Client: What kind of protein is the target, and where on it is the site?

Consultant: It is a helix-hairpin-helix DNA-binding motif class 1 domain-containing protein from Myxococcia, possibly just one domain of it. The site is a lysine-rich helical surface with its neighbouring loops and a short piece of strand.

Client: Here is the target sequence: MQTSYTQITRQFFFIALFLLGMTAPAMAKKSAIKGVININTATPEQLTLLPRVGKKIAARIIKYRVKFKKFKSTTELMKVRGIGKKTFAKMKKNLTTQQPTKFTLAN

The starting binder is this nanobody: QVQLQESGGGLVQPGGSLRLSCAASGSIFSKLDMGWYRQAPGKQRELVAAILTSGETNYADSVKGRFTISRDNAKNTVYLQMNSLKPEDTAVYYCTALSLPLYREYWGQGTQVTVSS

The two are predicted to dock like this:
Amino acid sequence: MQTSYTQITRQFFFIALFLLGMTAPAMAKKSAIKGVININTATPEQLTLLPRVGKKIAARIIKYRVKFKKFKSTTELMKVRGIGKKTFAKMKKNLTTQQPTKFTLAN
Amino acid sequence: QVQLQESGGGLVQPGGSLRLSCAASGSIFSKLDMGWYRQAPGKQRELVAAILTSGETNYADSVKGRFTISRDNAKNTVYLQMNSLKPEDTAVYYCTALSLPLYREYWGQGTQVTVSS
């Protein structure tokens, strides 16, 4: 599938810049993805593609895996502050601990 | 804000040892969780070792017993002692720092470790 490098680069750029008072219509949006993100290997940027995962929650996910070595299962993601049952349910089908990260952006 | 500089990589024979160093600047080092990741050719990066602000350490199963992470808060430096090196340890090793107060992860440029077969 086509690499999304340009879209990922623009997304990070907008997050970094538009909070400095520019009249941007929205923060960088999180698109639905098709595929899976491995929560043990994903970059912070990849993690923010998950529903309701921003910089704070992404940093907490990284903290969990550095403190506990790894997530033993995807359900352990709910041990991360800010990810409850409701939030987990929205991302569950896009998570893995067993397979490499592989996804495309939807929409 | 935080800058990380790795050193100590190089070429080593199987069974040999290397000590990687990572000097940090630009922030309060004692408040950073430090770690080492590696990425071998054709593979995804993986967490190798981490040392938290509490001193607590964690290791990937593949390196446990062979690698030791440590930190010296007075020198703003984290170390990775790598013993009994194997060809499969060949990778670029990246120093990382996590700041929860700032919600940011910082990465060094990486240092190559090559274990000749």

How do they meet?

Consultant: Every structure and outcome here is computed, and none is measured. Numbering runs sequentially along each chain, without an antibody scheme. The binder's CDR3 residues L98, L100 and Y103 lie along the target helix from K55 to K63, while its E105 touches target P44 and I62. Binder D33 and D61 form salt bridges with target K63 and K69, respectively. Each trial makes replacements in the binder and is compared with the working design, the best so far.

Client: What does L100F+Y103H+R104I do?

Consultant: It comes out far behind in the prediction. Binder L100 rests on target A59 and K63, and Y103 on target K55, K56 and A59, while R104 has no steady partner. The variant has no reliable placement, so its contacts are unknown.

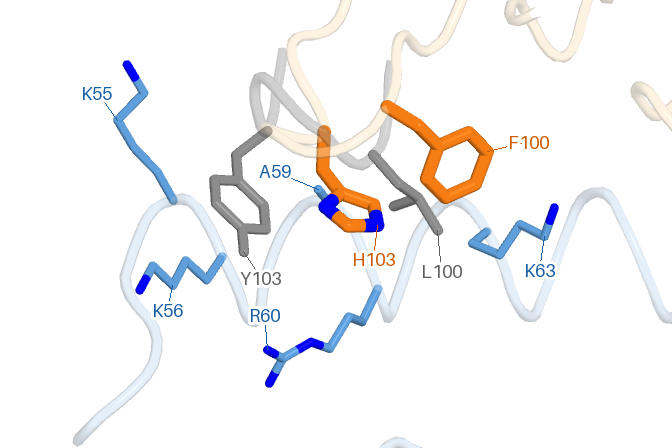
Y103H and L100F laid onto the earlier pose near target K55, K56, A59 and K63, with old side chains gray, new ones orange and target residues blue. The close-ups each come from a single predicted structure, whose polar contacts are dashed; the description keeps to bonds found in a majority of the models.

Client: And E56S+L100G+Y103M?

Consultant: By the score it is far inferior, and its position is uncertain. Binder E56 in CDR2 only grazes target K67, but the other replacements remove a leucine side chain and an aromatic ring from the helix contact. Lost packing is a plausible cause.

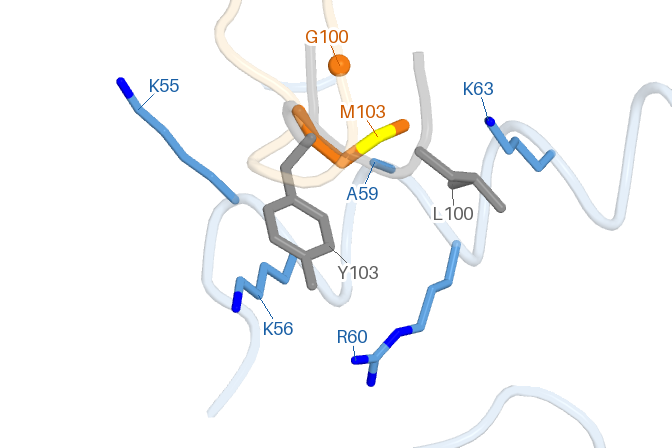
Y103M and L100G beside target K55, K56, A59 and K63.

Client: How does I28T fare?

Consultant: It falls far behind in the prediction, with no dependable pose. Binder I28 in CDR1 has no steady contact with the target, so the contacts don't explain this.

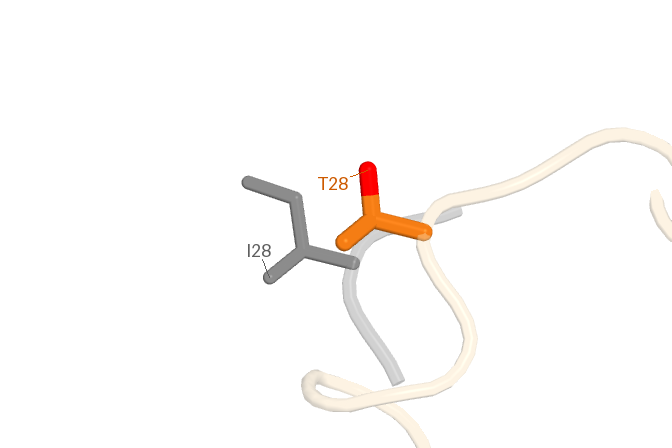
I28T, with no target residue close enough to draw.

Client: What about Y103L alone?

Consultant: It is far inferior by the score. Leucine keeps hydrophobic character but gives up the ring lying against target K55, K56 and A59. No trustworthy pose emerges, so the starting design may depend on that ring.

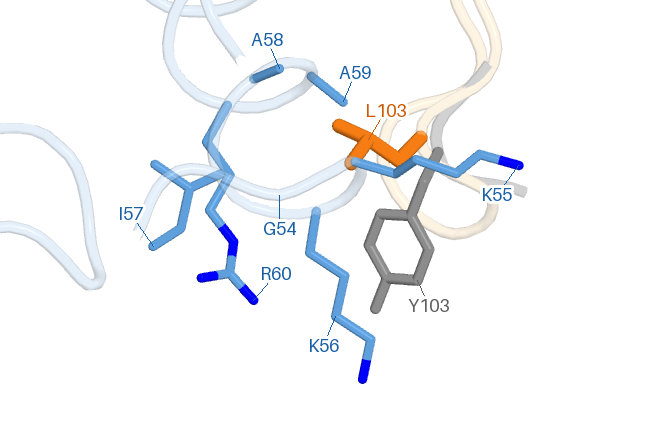
Y103L laid onto the earlier pose near target K55, K56 and A59.

Client: What happens with N58K+L98Y+L100P?

Consultant: The prediction puts it far behind, without a settled pose. Binder N58 hydrogen-bonds to the backbone of target V66 and K67, and L98 touches target A59, I62 and K63. A lysine facing lysines, a bulkier ring or a backbone-restricting proline could each interfere.

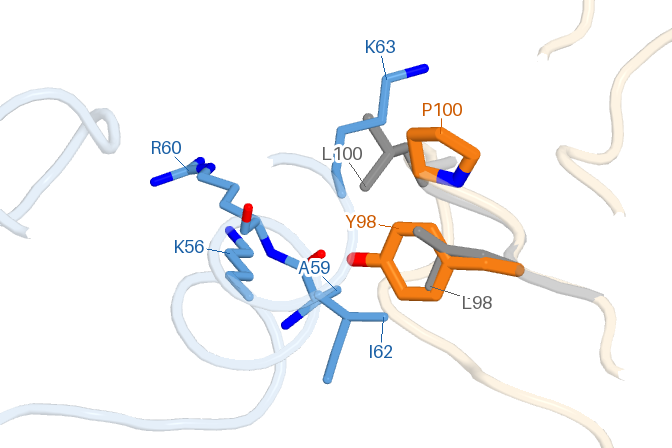
L98Y and L100P laid onto the earlier pose near target A59, I62 and K63.

Client: And E56P+N58D+R104S?

Consultant: This comes out far behind in the prediction, so the start remains the working design. Aspartate lacks the amide that lets binder N58 donate hydrogen bonds to the target backbone. With three replacements and no credible pose, however, the cause stays open.

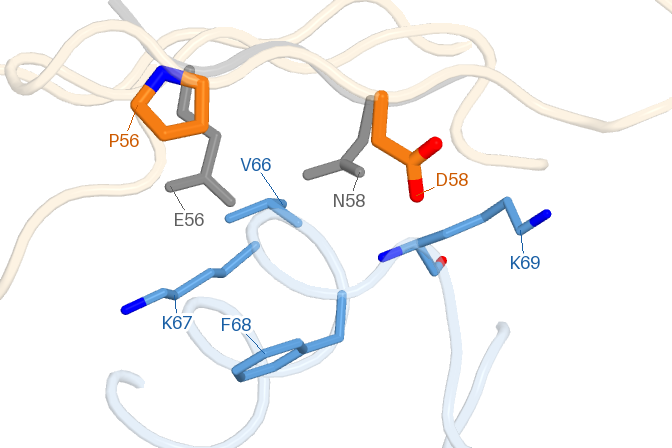
N58D and E56P laid onto the earlier pose near target V66, K67 and K69.

Client: What comes of S54D+N58D+Y103L?

Consultant: It comes out far ahead in the prediction and becomes the working design. Binder position 54, previously without a partner, forms a salt bridge with target K67. Binder D58 trades the backbone hydrogen bonds for packing on target V66 and a salt bridge with K70. Binder L103 keeps target K55 and K56 but leaves A59.

The pose shifts too. Binder Y37 engages target A42, T43 and R65, while Q44 and D61 lose their original contacts. Added acids plausibly suit this basic surface, though no replacement can take sole credit. N58D and Y103L both appear in earlier losing variants, so context evidently matters.

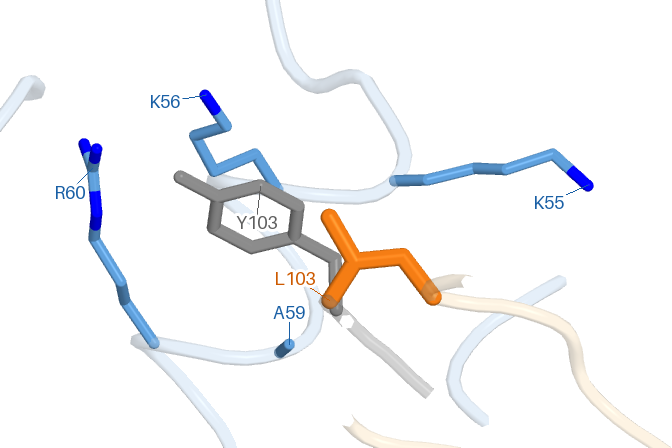
Y103L beside target K55, K56 and A59.

Client: What does E105Y do from there?

Consultant: It is superior by the score and is carried forward. Binder E105 touches target P44 and hydrogen-bonds to the backbone of E45, but that puts two negative charges close together. Tyrosine removes the like charge and packs on both target P44 and I62, which probably explains the gain. Binder W107 also picks up target E45, and binder R45 meets target T43.

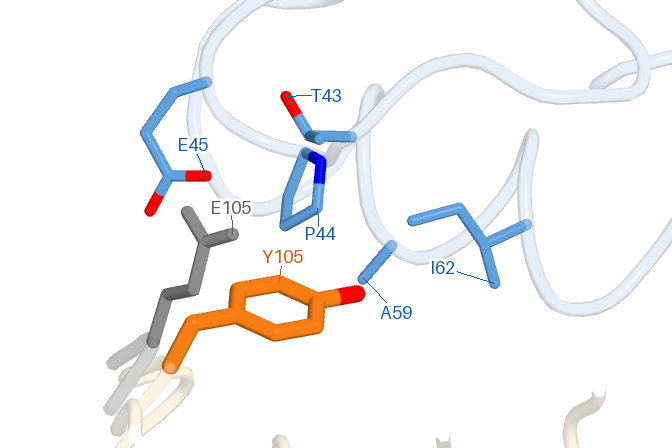
E105Y beside target P44, E45 and I62.

Client: How about E56D+D58R+Y59L?

Consultant: It lands far behind in the prediction. The shorter binder D56 loses the salt bridge E56 now makes with target K69, and L59 loses a backbone hydrogen bond to target K70. Binder R58 reaches the backbone of target V66 and touches K69, but gives up the K70 salt bridge. Reversing a charge among lysines is a likely contributor.

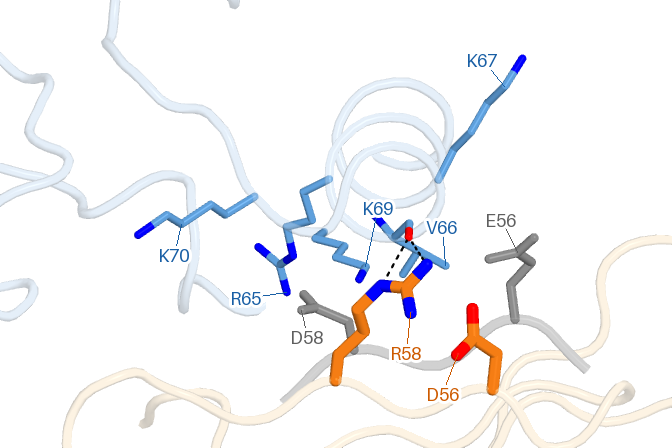
D58R and E56D beside target V66, K69 and K70.

Client: And A50W+T57F+Y105L?

Consultant: That is far inferior by the score. Binder position 50 goes from grazing target V66 to packing on I62 and V66, but F57 loses a backbone hydrogen bond to target K69, and L105 exchanges target I62 for E45. The links from binder D58 and Y59 to target K70 also vanish. The added bulk may dislodge CDR2.

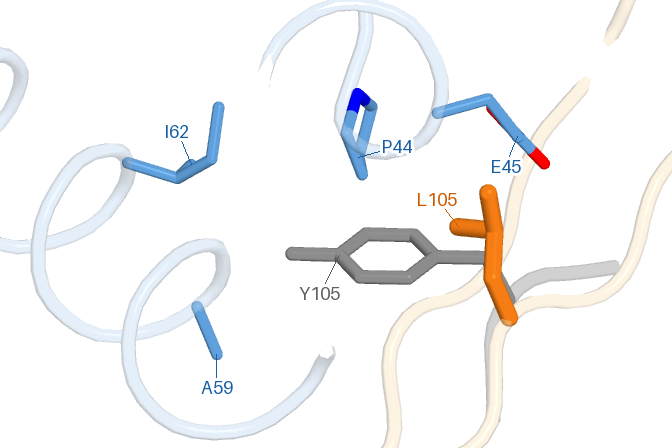
Y105L beside target P44, E45 and I62.

Client: What about L52F?

Consultant: In the prediction it comes out far behind. Binder F52 touches target V66 just as leucine does, but its neighbours suffer: D33 loses target K63, T57 loses target K69, and D58 no longer packs on V66. The ring appears to keep its own contact at the expense of others.

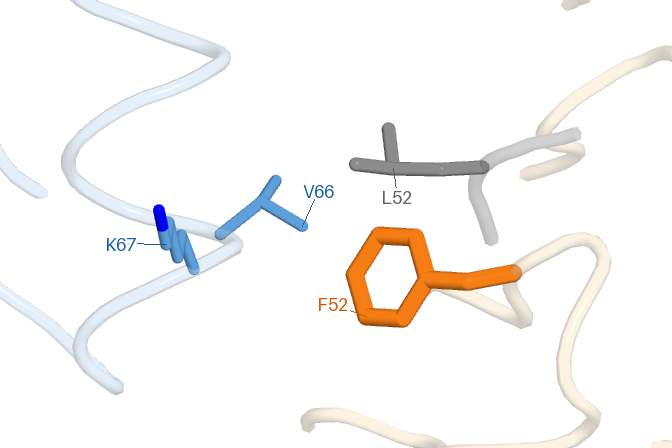
L52F beside target V66 and K67.

Client: How does D33I+L52I+Y105L compare?

Consultant: By the score it is far inferior. Binder I33 cannot form the salt bridge with target K63, and L105 again leaves target I62 for E45. Binder I52 touches target K67 as well as V66, and D54 regains a K67 salt bridge that the working design lacks. The losses seem to outweigh these additions.

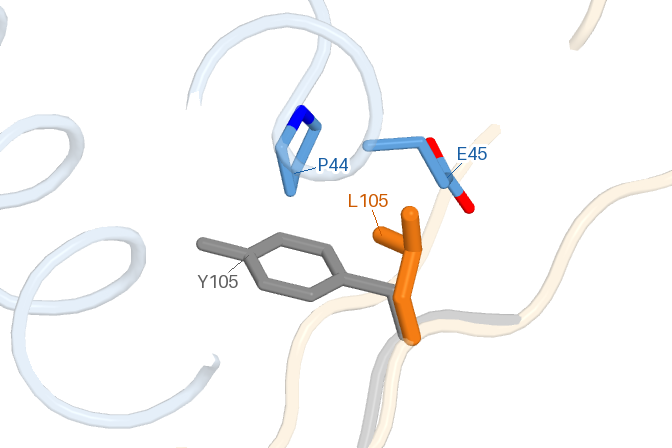
Y105L near target P44 and E45, with the old binder laid onto the new pose.

Client: And A50F+D58E+L103F?

Consultant: It comes out behind in the prediction. Binder F50 packs on target I62 and V66, E58 moves the salt bridge from target K70 to R65, and F103 touches target K56 as leucine does. Meanwhile, binder Y59 loses target K70 and Y105 loses target I62. The ring at binder position 50 may be competing for that isoleucine.

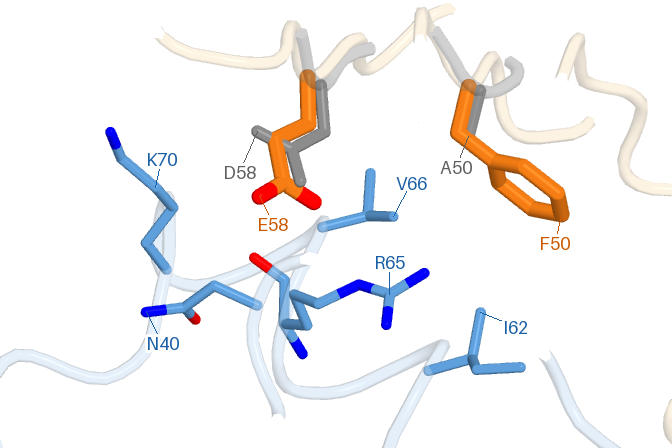
D58E and A50F beside target I62, R65, V66 and K70.

Client: What is the outcome for L52R+Y59W+Y105G?

Consultant: It is far inferior by the score and cannot be placed reliably. Glycine removes the ring covering target P44 and I62, arginine brings positive charge to the contact with target V66, and tryptophan enlarges a residue whose backbone holds target K70. Any of these could contribute.

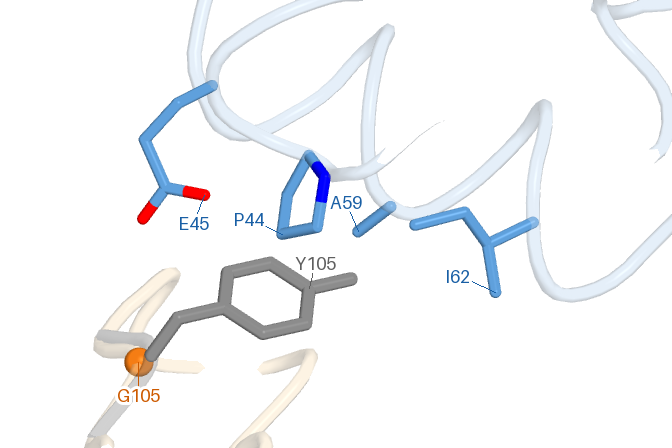
Y105G laid onto the earlier pose near target P44, E45 and I62.

Client: What does E56P do by itself?

Consultant: It comes out about level in the prediction, and the working design stays. Proline gives up the salt bridge with target K69 and only brushes V66 and K67, while binder L52 gains contact with K67. That bridge therefore looks dispensable, and losing it probably doesn't explain the result for E56D+D58R+Y59L.

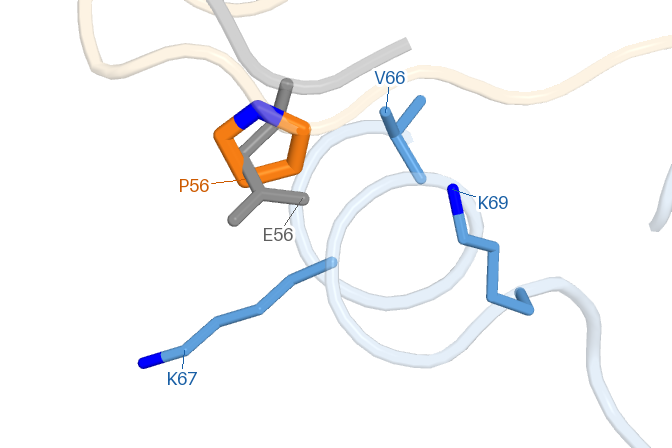
E56P beside target V66, K67 and K69.

Client: And L52E+L102T+Y105M?

Consultant: It is roughly equal by the score and is not kept. The pose is different: binder E52 leaves target V66 for salt bridges with R60, K63 and R81, while M105 sits on target V66 instead of P44 and I62. Binder position 102 has no steady contact either way. This suggests the basic surface offers acids more than one arrangement.

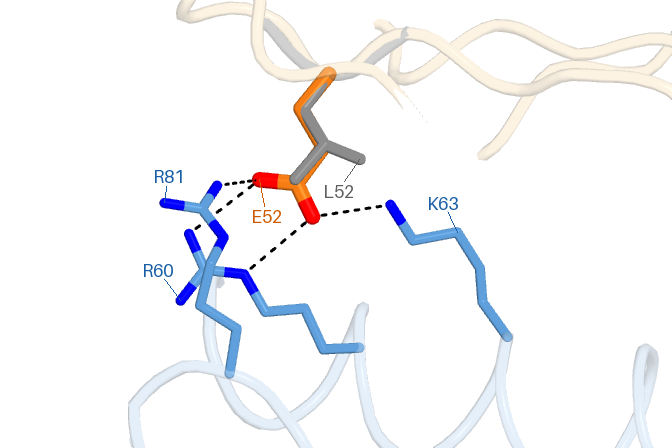
L52E near target R60, K63 and R81, with the old binder laid onto the new pose.

Client: How does D33G fare?

Consultant: The prediction places it behind. Glycine removes the salt bridge with target K63, and small gains elsewhere, such as binder L52 touching target K67, don't compensate. As a lone replacement it supports a role for that charge pair, though glycine may also loosen CDR1.

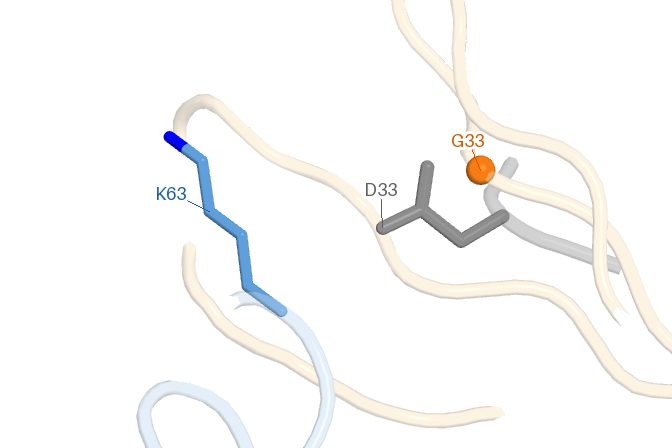
D33G beside target K63.

Client: What about Y105R?

Consultant: It comes out far behind in the prediction, with no convincing pose. Arginine might be expected to pair with target E45, but it replaces the ring on target P44 and I62. Hydrophobic cover seems to matter more here than an opposite charge.

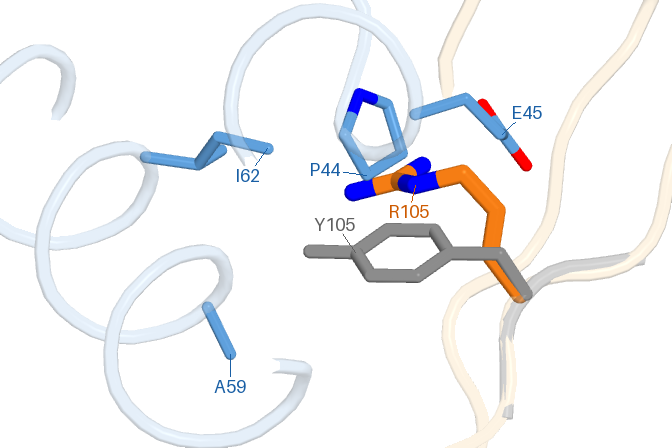
Y105R laid onto the earlier pose near target P44, E45 and I62.

Client: Which design is best overall?

Consultant: The one carrying S54D+N58D+Y103L+E105Y. It is far ahead of the start in the prediction, and its interface is modelled with confidence.

Its sequence is: QVQLQESGGGLVQPGGSLRLSCAASGSIFSKLDMGWYRQAPGKQRELVAAILTDGETDYADSVKGRFTISRDNAKNTVYLQMNSLKPEDTAVYYCTALSLPLLRYYWGQGTQVTVSS

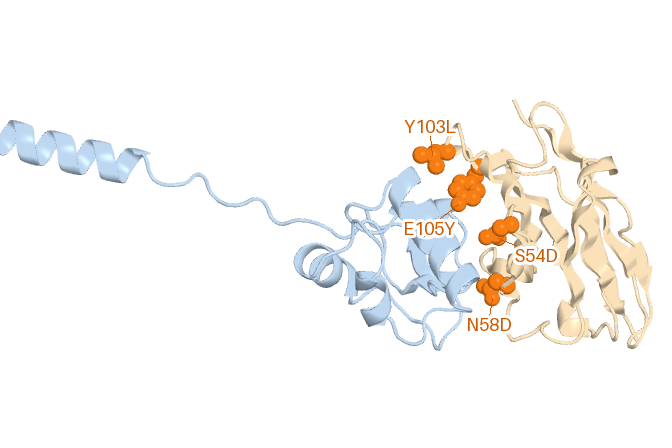
The final complex, with the target pale blue, the binder pale orange and side chains that differ from the start as orange spheres.

Client: So what does this target want from a binder?

Consultant: The predictions favor acids facing its lysines, particularly binder D33 against target K63, and binder D58, joined by D61, against target K70. Binder D54 belongs to a winning combination, although its bridge to target K67 comes and goes, and the acid at binder position 56 appears optional.

They also favor fitted hydrophobic contacts: binder Y105 over target P44 and I62, L52 on target V66, and L103 against target K56. The backbone of binder T57 and Y59 holds target K69 and K70. Framework residues Y37, Q44, R45, L47 and W107 complete the interface around target T41 to Q46, R65 and F103, though no trial replaces them.

In this pose, the predictions argue against either charge at binder position 105, a phenylalanine at 52 and removing the acid at 33. Less certainly, since the evidence comes from combined replacements, they discourage positive charge at binder position 58 and large rings at 50. A new contact seems to help little when it displaces those around it.